# Editing a minibinder against ADP-ribose pyrophosphatase

The target is ADP-ribose pyrophosphatase from Leuconostoc, and the binder is a helical protein of 94 residues.

Target sequence: MVAYRETVTSSKIIYEGPIFSVETQDVDLYNGKKAKRDIVRHVPAIGVLAFVDDEHIILEKQWRATIGDFILEIPAGKLDQRDFDEPHHAVERELNEELRMAAGSIEKALGFVETVGFSDAYMHLYVARNLTPIEQNQQLPRDLGETMDLVTMSFSEVKSLFDSGKLIDQKTVTAFLYWNYLRG

Starting binder: GRKLFDASDPESLRRFAKGVVDLIERVAPEDKERAGRLAKYVRHPDRPPRVAAFSDVLALNSLLDKHGDRLSPEERRRIERYLAALREYARENR

Here is the predicted structure of the unmutated complex.
């Protein structure tokens, strides 16, 4: 069996918000039948595996409306339009804004579509090492409405959360598994 | 310059961490969870000194960003001196 393309015959934006839009498509299927596809169009983002040392990373605890609870996550930020071609710059900005850190090295690890069944949200995962606190006069403005909480955790502490099913954010699970891959 | 703490002395790092915990609890009692995490470093001497220093930097930067206007001038100067020492430590111990 060969997979078949669908042909988009019409498209309409039915919602447009600050971080995503919803598009509906009418499509023709390979067998002559028609279908509808509902698509979330989302800005791409970066996520950072931010090493204090080889055994410890910085995580954030953030309220997530989608879950109605605090979720433990790697530092992450959405790309603005200036960064689409150079996501590395967004990493530097997010490290400053969220962590007040500069990195001695920033390396691309991998990229993935987070929920490909209906969303095109793309995550660029990076590794940042040799972190150094920045001076007060180098700090970029932070969003005053954010109330994230920053923690440093060891590999074994994060693994314990993973093993018990309490590490539930996909980019953070992916980063942990990538960290495990780097070890060995 | 004169260092505010000695990275080879875990007790020096614990004193700074306790000072940060005490300050957070006084000026921003709604941040009890953050203070509680730093208090763990006071009680867990097996944390590497670099990790403890970075936890303090994270907590102090957050305190300044969220609650800087609640700090007295003396408290602000103390935090700024501590941050300067931590930044110097981080540069020397990459």
């Amino acid at each position: 069996m060969v997979a078949y393309r669908e042909t988009v015959t019409s498209s309409k934006i039915i919602y447009e918000g600050p971080i995503f839009s919803v598009e509906t498509q009418d499509v023709d299927l390979y067998n002559g039948k028609k279908a509808k596809r509902d698509i979330v169009r989302h800005v791409p983002a970066i996520g950072v595996l931010a090493f204090v040392d080889d055994e410890h990373i910085i995580l954030e605890k953030q309220w997530r409306a989608t879950i109605g609870d605090f979720i433990l996550e790697i530092p992450a930020g959405k790309l603005d339009q200036r960064d689409f071609d150079e996501p590395h710059h967004a990493v530097e900005r997010e490290l400053n804004e969220e962590l007040r850190m500069a990195a001695g090295s920033i390396e691309k690890a991998l990229g993935f579509v987070e929920t490909v069944g209906f969303s095109d949200a793309y995550m660029h995962l990076y590794v940042a090492r040799n972190l150094t606190p920045i001076e007060q006069n180098q700090q970029l403005p932070r969003d005053l409405g954010e109330t994230m909480d920053l923690v440093t955790m060891s590999f074994s502490e994060v693994k314990s959360l993973f093993d018990s099913g309490k590490l539930i954010d996909q980019k953070t699970v992916t980063a942990f598994l990538y960290w495990n891959y780097l070890r060995g | 310059g004169r260092k505010l703490f000695d990275a080879s002395d875990p007790e020096s790092l614990r004193r700074f961490a306790k000072g940060v915990v005490d300050l957070i609890e006084r000026v921003a009692p709604e941040d009890k969870e953050r203070a509680g995490r730093l208090a763990k470093y006071v009680r867990h001497p097996d944390r590497p000194p670099r990790v403890a220093a970075f936890s303090d930097v994270l907590a102090l930067n957050s305190l300044l960003d969220k609650h800087g206007d609640r700090l007295s001038p003396e408290e602000r100067r103390r935090i700024e001196r501590y941050l300067a020492a931590l930044r110097e430590y981080a540069r020397e111990n990459r």

The site consists of strands and neighboring loops, with nonpolar target residues such as M101, P133 and L150 lying near charged ones such as R142 and D149. The binder meets it with helices 2, 3 and 4 and a loop. Every structure and binding effect described here is computed, not measured. Each mutant is compared with the baseline, the best design up to that point.

## L58V

Binder L58, in helix 3, rests against target I58 and L150. With L58V, predicted binding drops sharply. The mutant has no reliable modelled pose, but valine may be too short to reach these nonpolar partners.

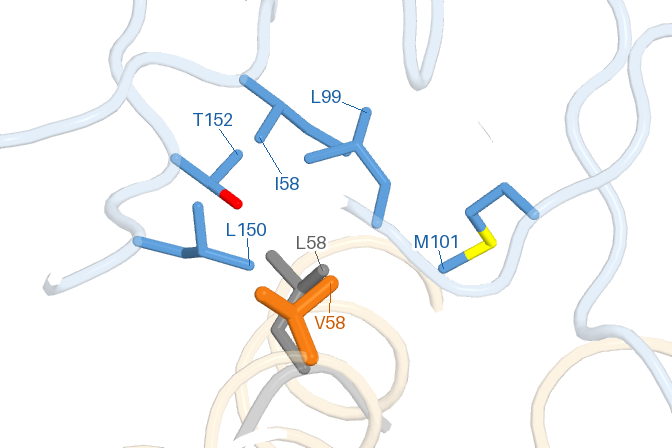
L58V near target I58 and L150, with the old side chain gray, the new one orange and target residues blue. Here and below, any dashes link polar atoms that lie close in one sampled model; the text follows the consensus of the predictions, so the two can differ.

## R47G and F54A

The binder's loop residue R47 hydrogen-bonds to target H56 and pairs with E157, while F54 in helix 3 lies against target V52, M101, L131 and P133. With R47G and F54A, predicted association is strongly disfavored. No dependable pose emerges. Losing the aromatic ring is a plausible cause, though losing the arginine may also contribute.

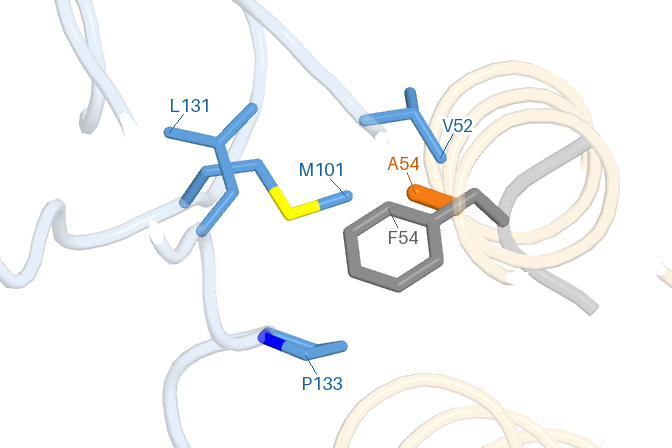
F54A, laid onto the earlier design's pose, with target V52, M101, L131 and P133.

## F54W and V57F

Binder F54 shares target M101 and P133 with V57, one helical turn away. Together, F54W and V57F are a major setback for predicted binding. The mutant cannot be placed with confidence; enlarging both side chains may overcrowd the patch.

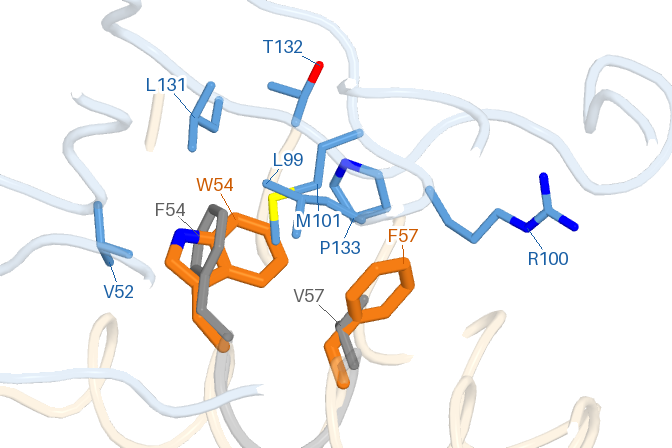
F54W and V57F near target V52, M101, L131 and P133.

## V57K and L83F

Binder V57 touches target M101 and P133, whereas L83 in helix 4 only grazes target Q136. For V57K with L83F, binding is expected to fall steeply. The pose is uncertain. A charge on a nonpolar patch could be costly, but the added ring could also be responsible.

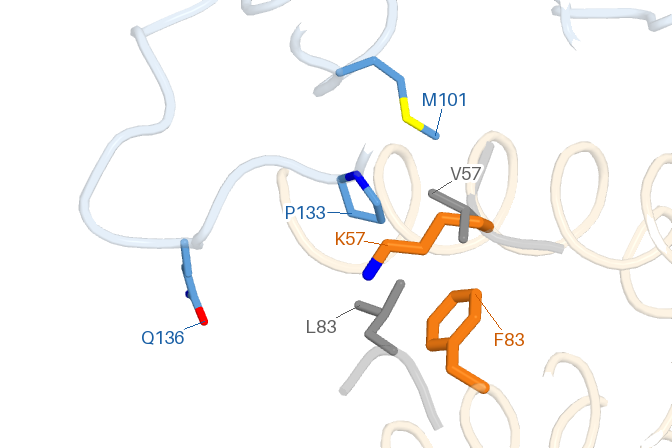
V57K and L83F with target M101, P133 and Q136.

## P48E

Binder P48, in the loop before helix 3, leans on target H56. With P48E, predicted binding goes down, and no convincing pose remains. In this background, proline's contact or its stiffening of the loop may be useful.

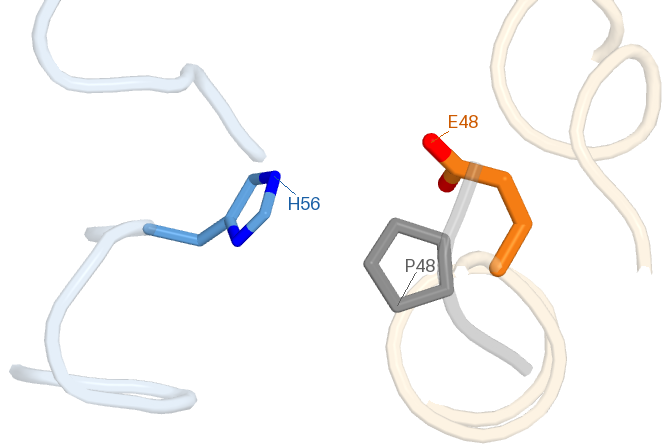
P48E beside target H56.

## V51Y

Binder V51, early in helix 3, sits against target H56 and T152. For V51Y, modelled association is heavily disfavored relative to the baseline. There is no trustworthy pose to inspect, but tyrosine may be too bulky here.

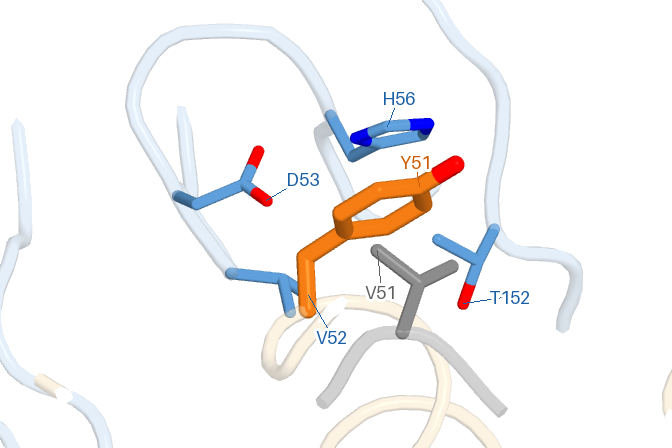
V51Y, laid onto the earlier design's pose, near target H56 and T152.

## V51M

V51M puts a flexible, unbranched side chain in place of the same valine against target H56 and T152. It is a severe setback for predicted binding, again without a reliable pose. Methionine and tyrosine both extend farther than valine, suggesting limited room.

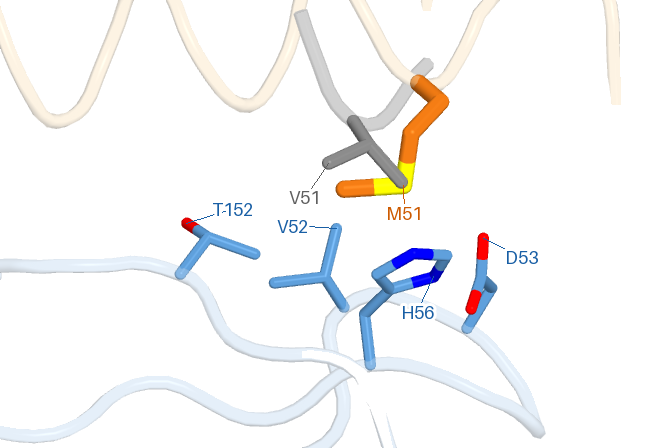
V51M near target H56 and T152.

## R34N and K66L

Binder R34 in helix 2 forms a salt bridge with target D149, and K66 in helix 3 brushes target T147 and M148. For R34N with K66L, binding is expected to hold about level. N34 only skims D149, and L66 makes no lasting contact. The bridge appears dispensable here, perhaps because binder R37 also pairs with D149. Neither edit is kept.

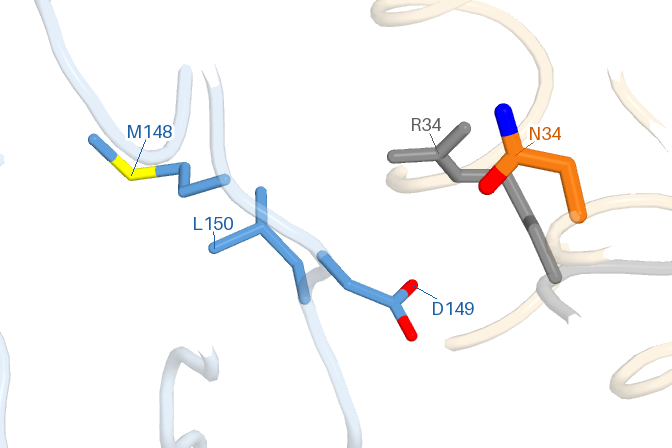
R34N with target M148, D149 and L150.

## D56H

Binder D56, in helix 3, has no persistent contact with the target. With D56H, predicted binding rises substantially. The histidine makes no steady contact either, and binder N61 loses its hydrogen bond to target Q139, so the contacts do not explain the gain. Removing a negative charge might act indirectly, for example by stabilizing the helix. D56H enters the baseline.

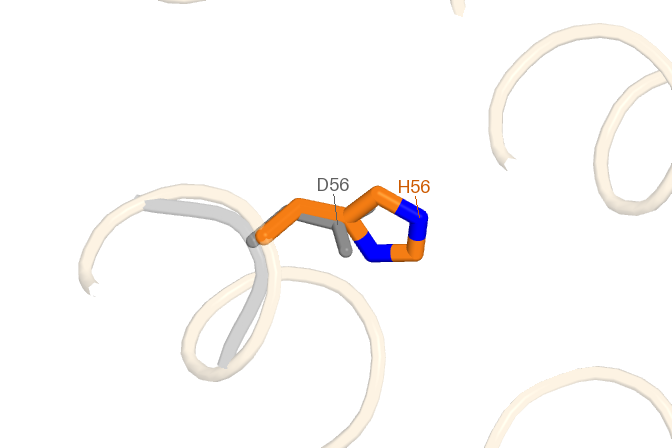
D56H, with no target residue close enough to be drawn.

## L58K

L58K replaces the binder leucine that meets target I58 and L150. Predicted association is strongly disfavored. The lysine touches L150 and hydrogen-bonds to its backbone, but misses I58. Binder R37 and R47 lose their salt bridges to target D149 and E157, and F54 leaves target P133. Taken with L58V, this suggests a need for both leucine's reach and its nonpolar character.

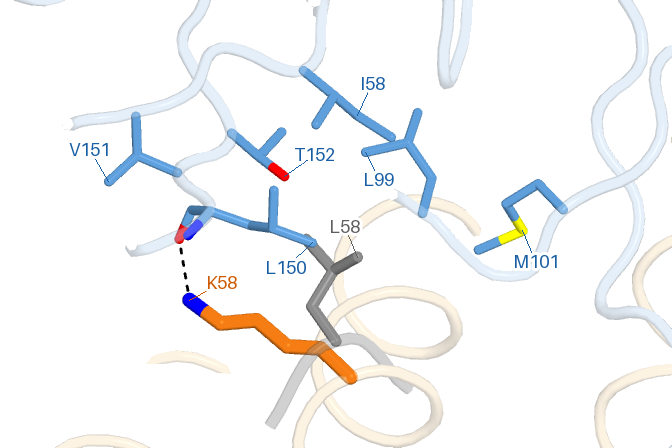
L58K near target I58, L150 and T152.

## E80Y

Binder E80, in helix 4, makes only glancing contact with target Q136. E80Y is an improvement for predicted binding. The tyrosine settles against Q136, probably because its ring offers a broad surface to the glutamine. E80Y joins D56H in the baseline.

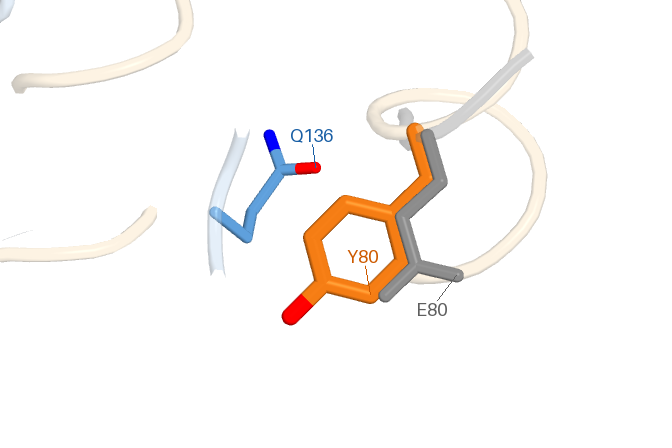
E80Y beside target Q136.

## R87I

Binder R87, in helix 4, runs along target P133, I134 and E135. For R87I, binding is expected to fall sharply. Isoleucine retains only P133. Elsewhere, binder L58 gains target M101 while V57 loses it, and K66 loses a hydrogen bond to the target's M148 backbone. Arginine's length and positive charge probably suit this stretch, which ends in a glutamate.

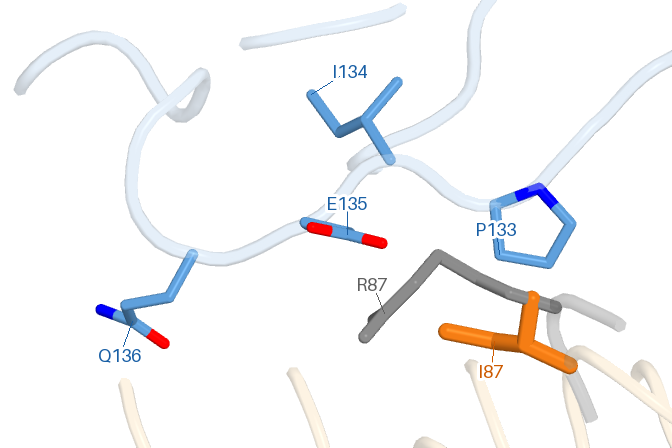
R87I with target P133, I134, E135 and Q136.

## R37Q and D65N

Binder R37 in helix 2 pairs with target D149 and touches V151, while D65 in helix 3 pairs with target R142. With R37Q and D65N, predicted binding goes far down. Q37 has no stable contact, and N65 touches R142 without a salt bridge. The lost charge pairing probably matters, though the cost cannot be divided between the edits.

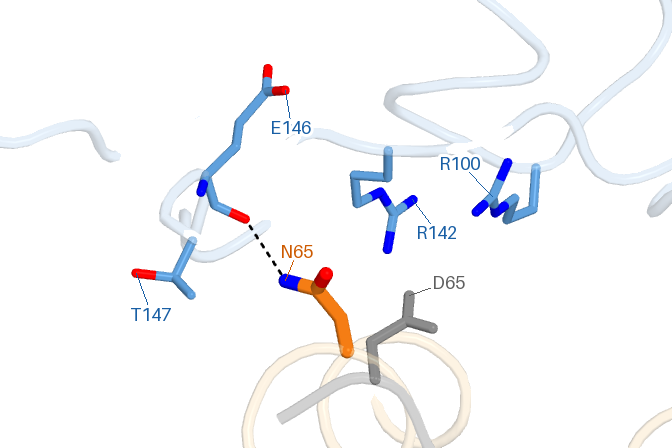
D65N near target R100 and R142.

## P48E and S55D

Binder P48 rests on target H56, and S55 in helix 3 hydrogen-bonds to target T152. With P48E and S55D, predicted association is favored over the baseline. E48 hardly reaches the histidine, but D55 keeps the hydrogen bond and also fits closely against T152.

Elsewhere, binder E33 pairs with target K61, A90 gains target T132, and L58 shifts from target I58 to V151. Binder R47 loses target E157, and V57 loses target M101. Since P48E alone was unfavorable, S55D may supply the benefit, but it is never tried alone and the baseline has since changed. Both edits are carried forward.

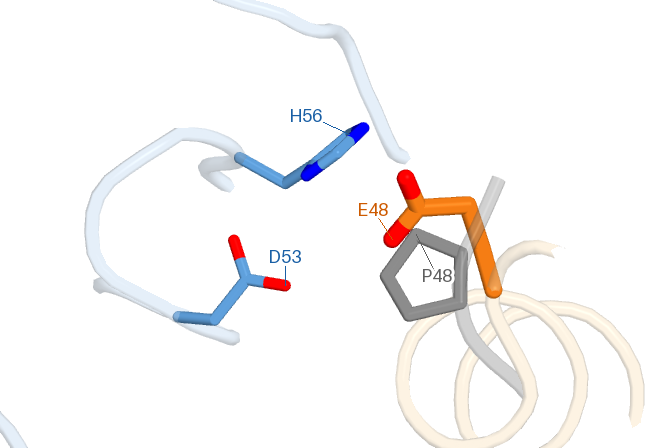
P48E with target D53 and H56.

## V57L

Binder V57 now touches just target P133. V57L is a setback for predicted binding. Leucine keeps that contact and binder R94 gains one with target T132, but F54 loses P133 and A90 loses T132. The larger side chain may displace its neighbors, consistent with the earlier mutants containing phenylalanine or lysine here.

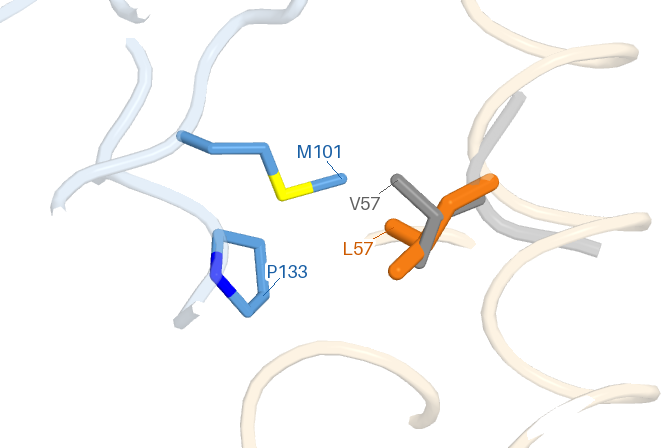
V57L with target M101 and P133.

## R37T and K66V

In this baseline, binder R37 touches target V151 and hydrogen-bonds to the T152 backbone, while K66 touches target T147 and pairs with D149. For R37T with K66V, binding is expected to fall. Neither replacement keeps a steady contact, and binder E33 lies close to the like-charged target D149. Binder F54 and L58 lose target P133 and V151, although V57 and N61 gain target M101 and R100. Short, neutral side chains probably serve this acidic edge poorly.

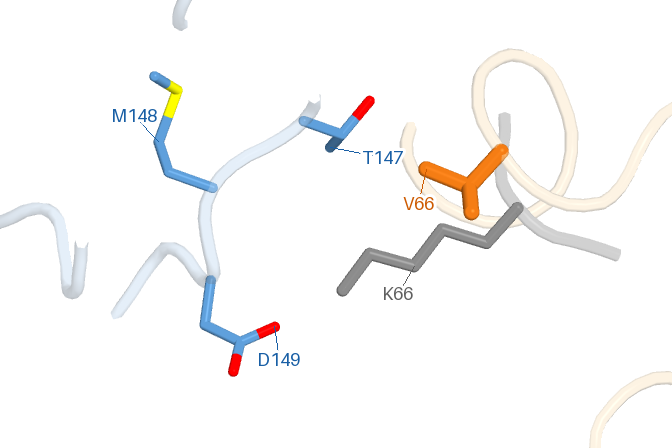
K66V with target T147, M148 and D149.

## R37M and R87H

Binder R37 meets target V151 and T152, and R87 spans target P133 through E135. With R37M and R87H, predicted binding goes down. M37 makes no sustained contact, and H87 keeps P133 and E135 but misses I134. Binder E48 gains a hydrogen bond to target H56, while F54 and L58 again lose P133 and V151. Arginine's combination of reach and hydrogen bonding may matter at either position.

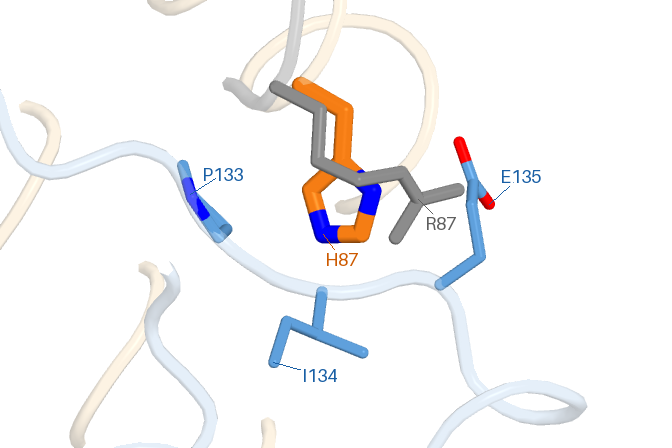
R87H with target P133, I134 and E135.

## The resulting design

The best design carries P48E, S55D, D56H and E80Y. It is predicted to bind far better than the starting binder, with a confidently modelled interface.

Final binder: GRKLFDASDPESLRRFAKGVVDLIERVAPEDKERAGRLAKYVRHPDREPRVAAFDHVLALNSLLDKHGDRLSPEERRRIYRYLAALREYARENR

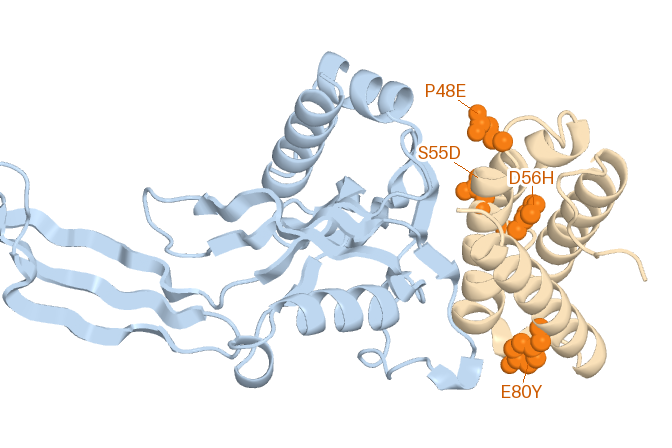
The final complex, with the target pale blue, the binder pale orange and the side chains that differ from the start as orange spheres.

## What this target wants from a binder

The predictions favor a closely fitted nonpolar center on binder helix 3: phenylalanine at 54 against target V52, M101, L131 and P133, leucine at 58 against target L150 and V151, and compact valines at 51 and 57 against target H56 and P133, respectively. Binder R50 borders this center, hydrogen-bonding to the backbone of target V52 and L131.

Around it, they favor a long arginine at binder position 87 along target P133 through E135, and tyrosine at 80 against target Q136. Binder R37 at target V151 and T152, D65 at target R142, and K66 at target D149 also appear worth keeping, although they were only changed in pairs. Aspartate at 55, facing target T152, is supported only together with E48. Histidine at 56 is strongly favored despite lacking a steady target contact.

The changes the predictions discourage are larger side chains at binder positions 51 and 57, a shorter or charged one at 58, and replacements for the arginines at 37 and 87. Substitutions at 54 also fared badly, though always alongside another edit.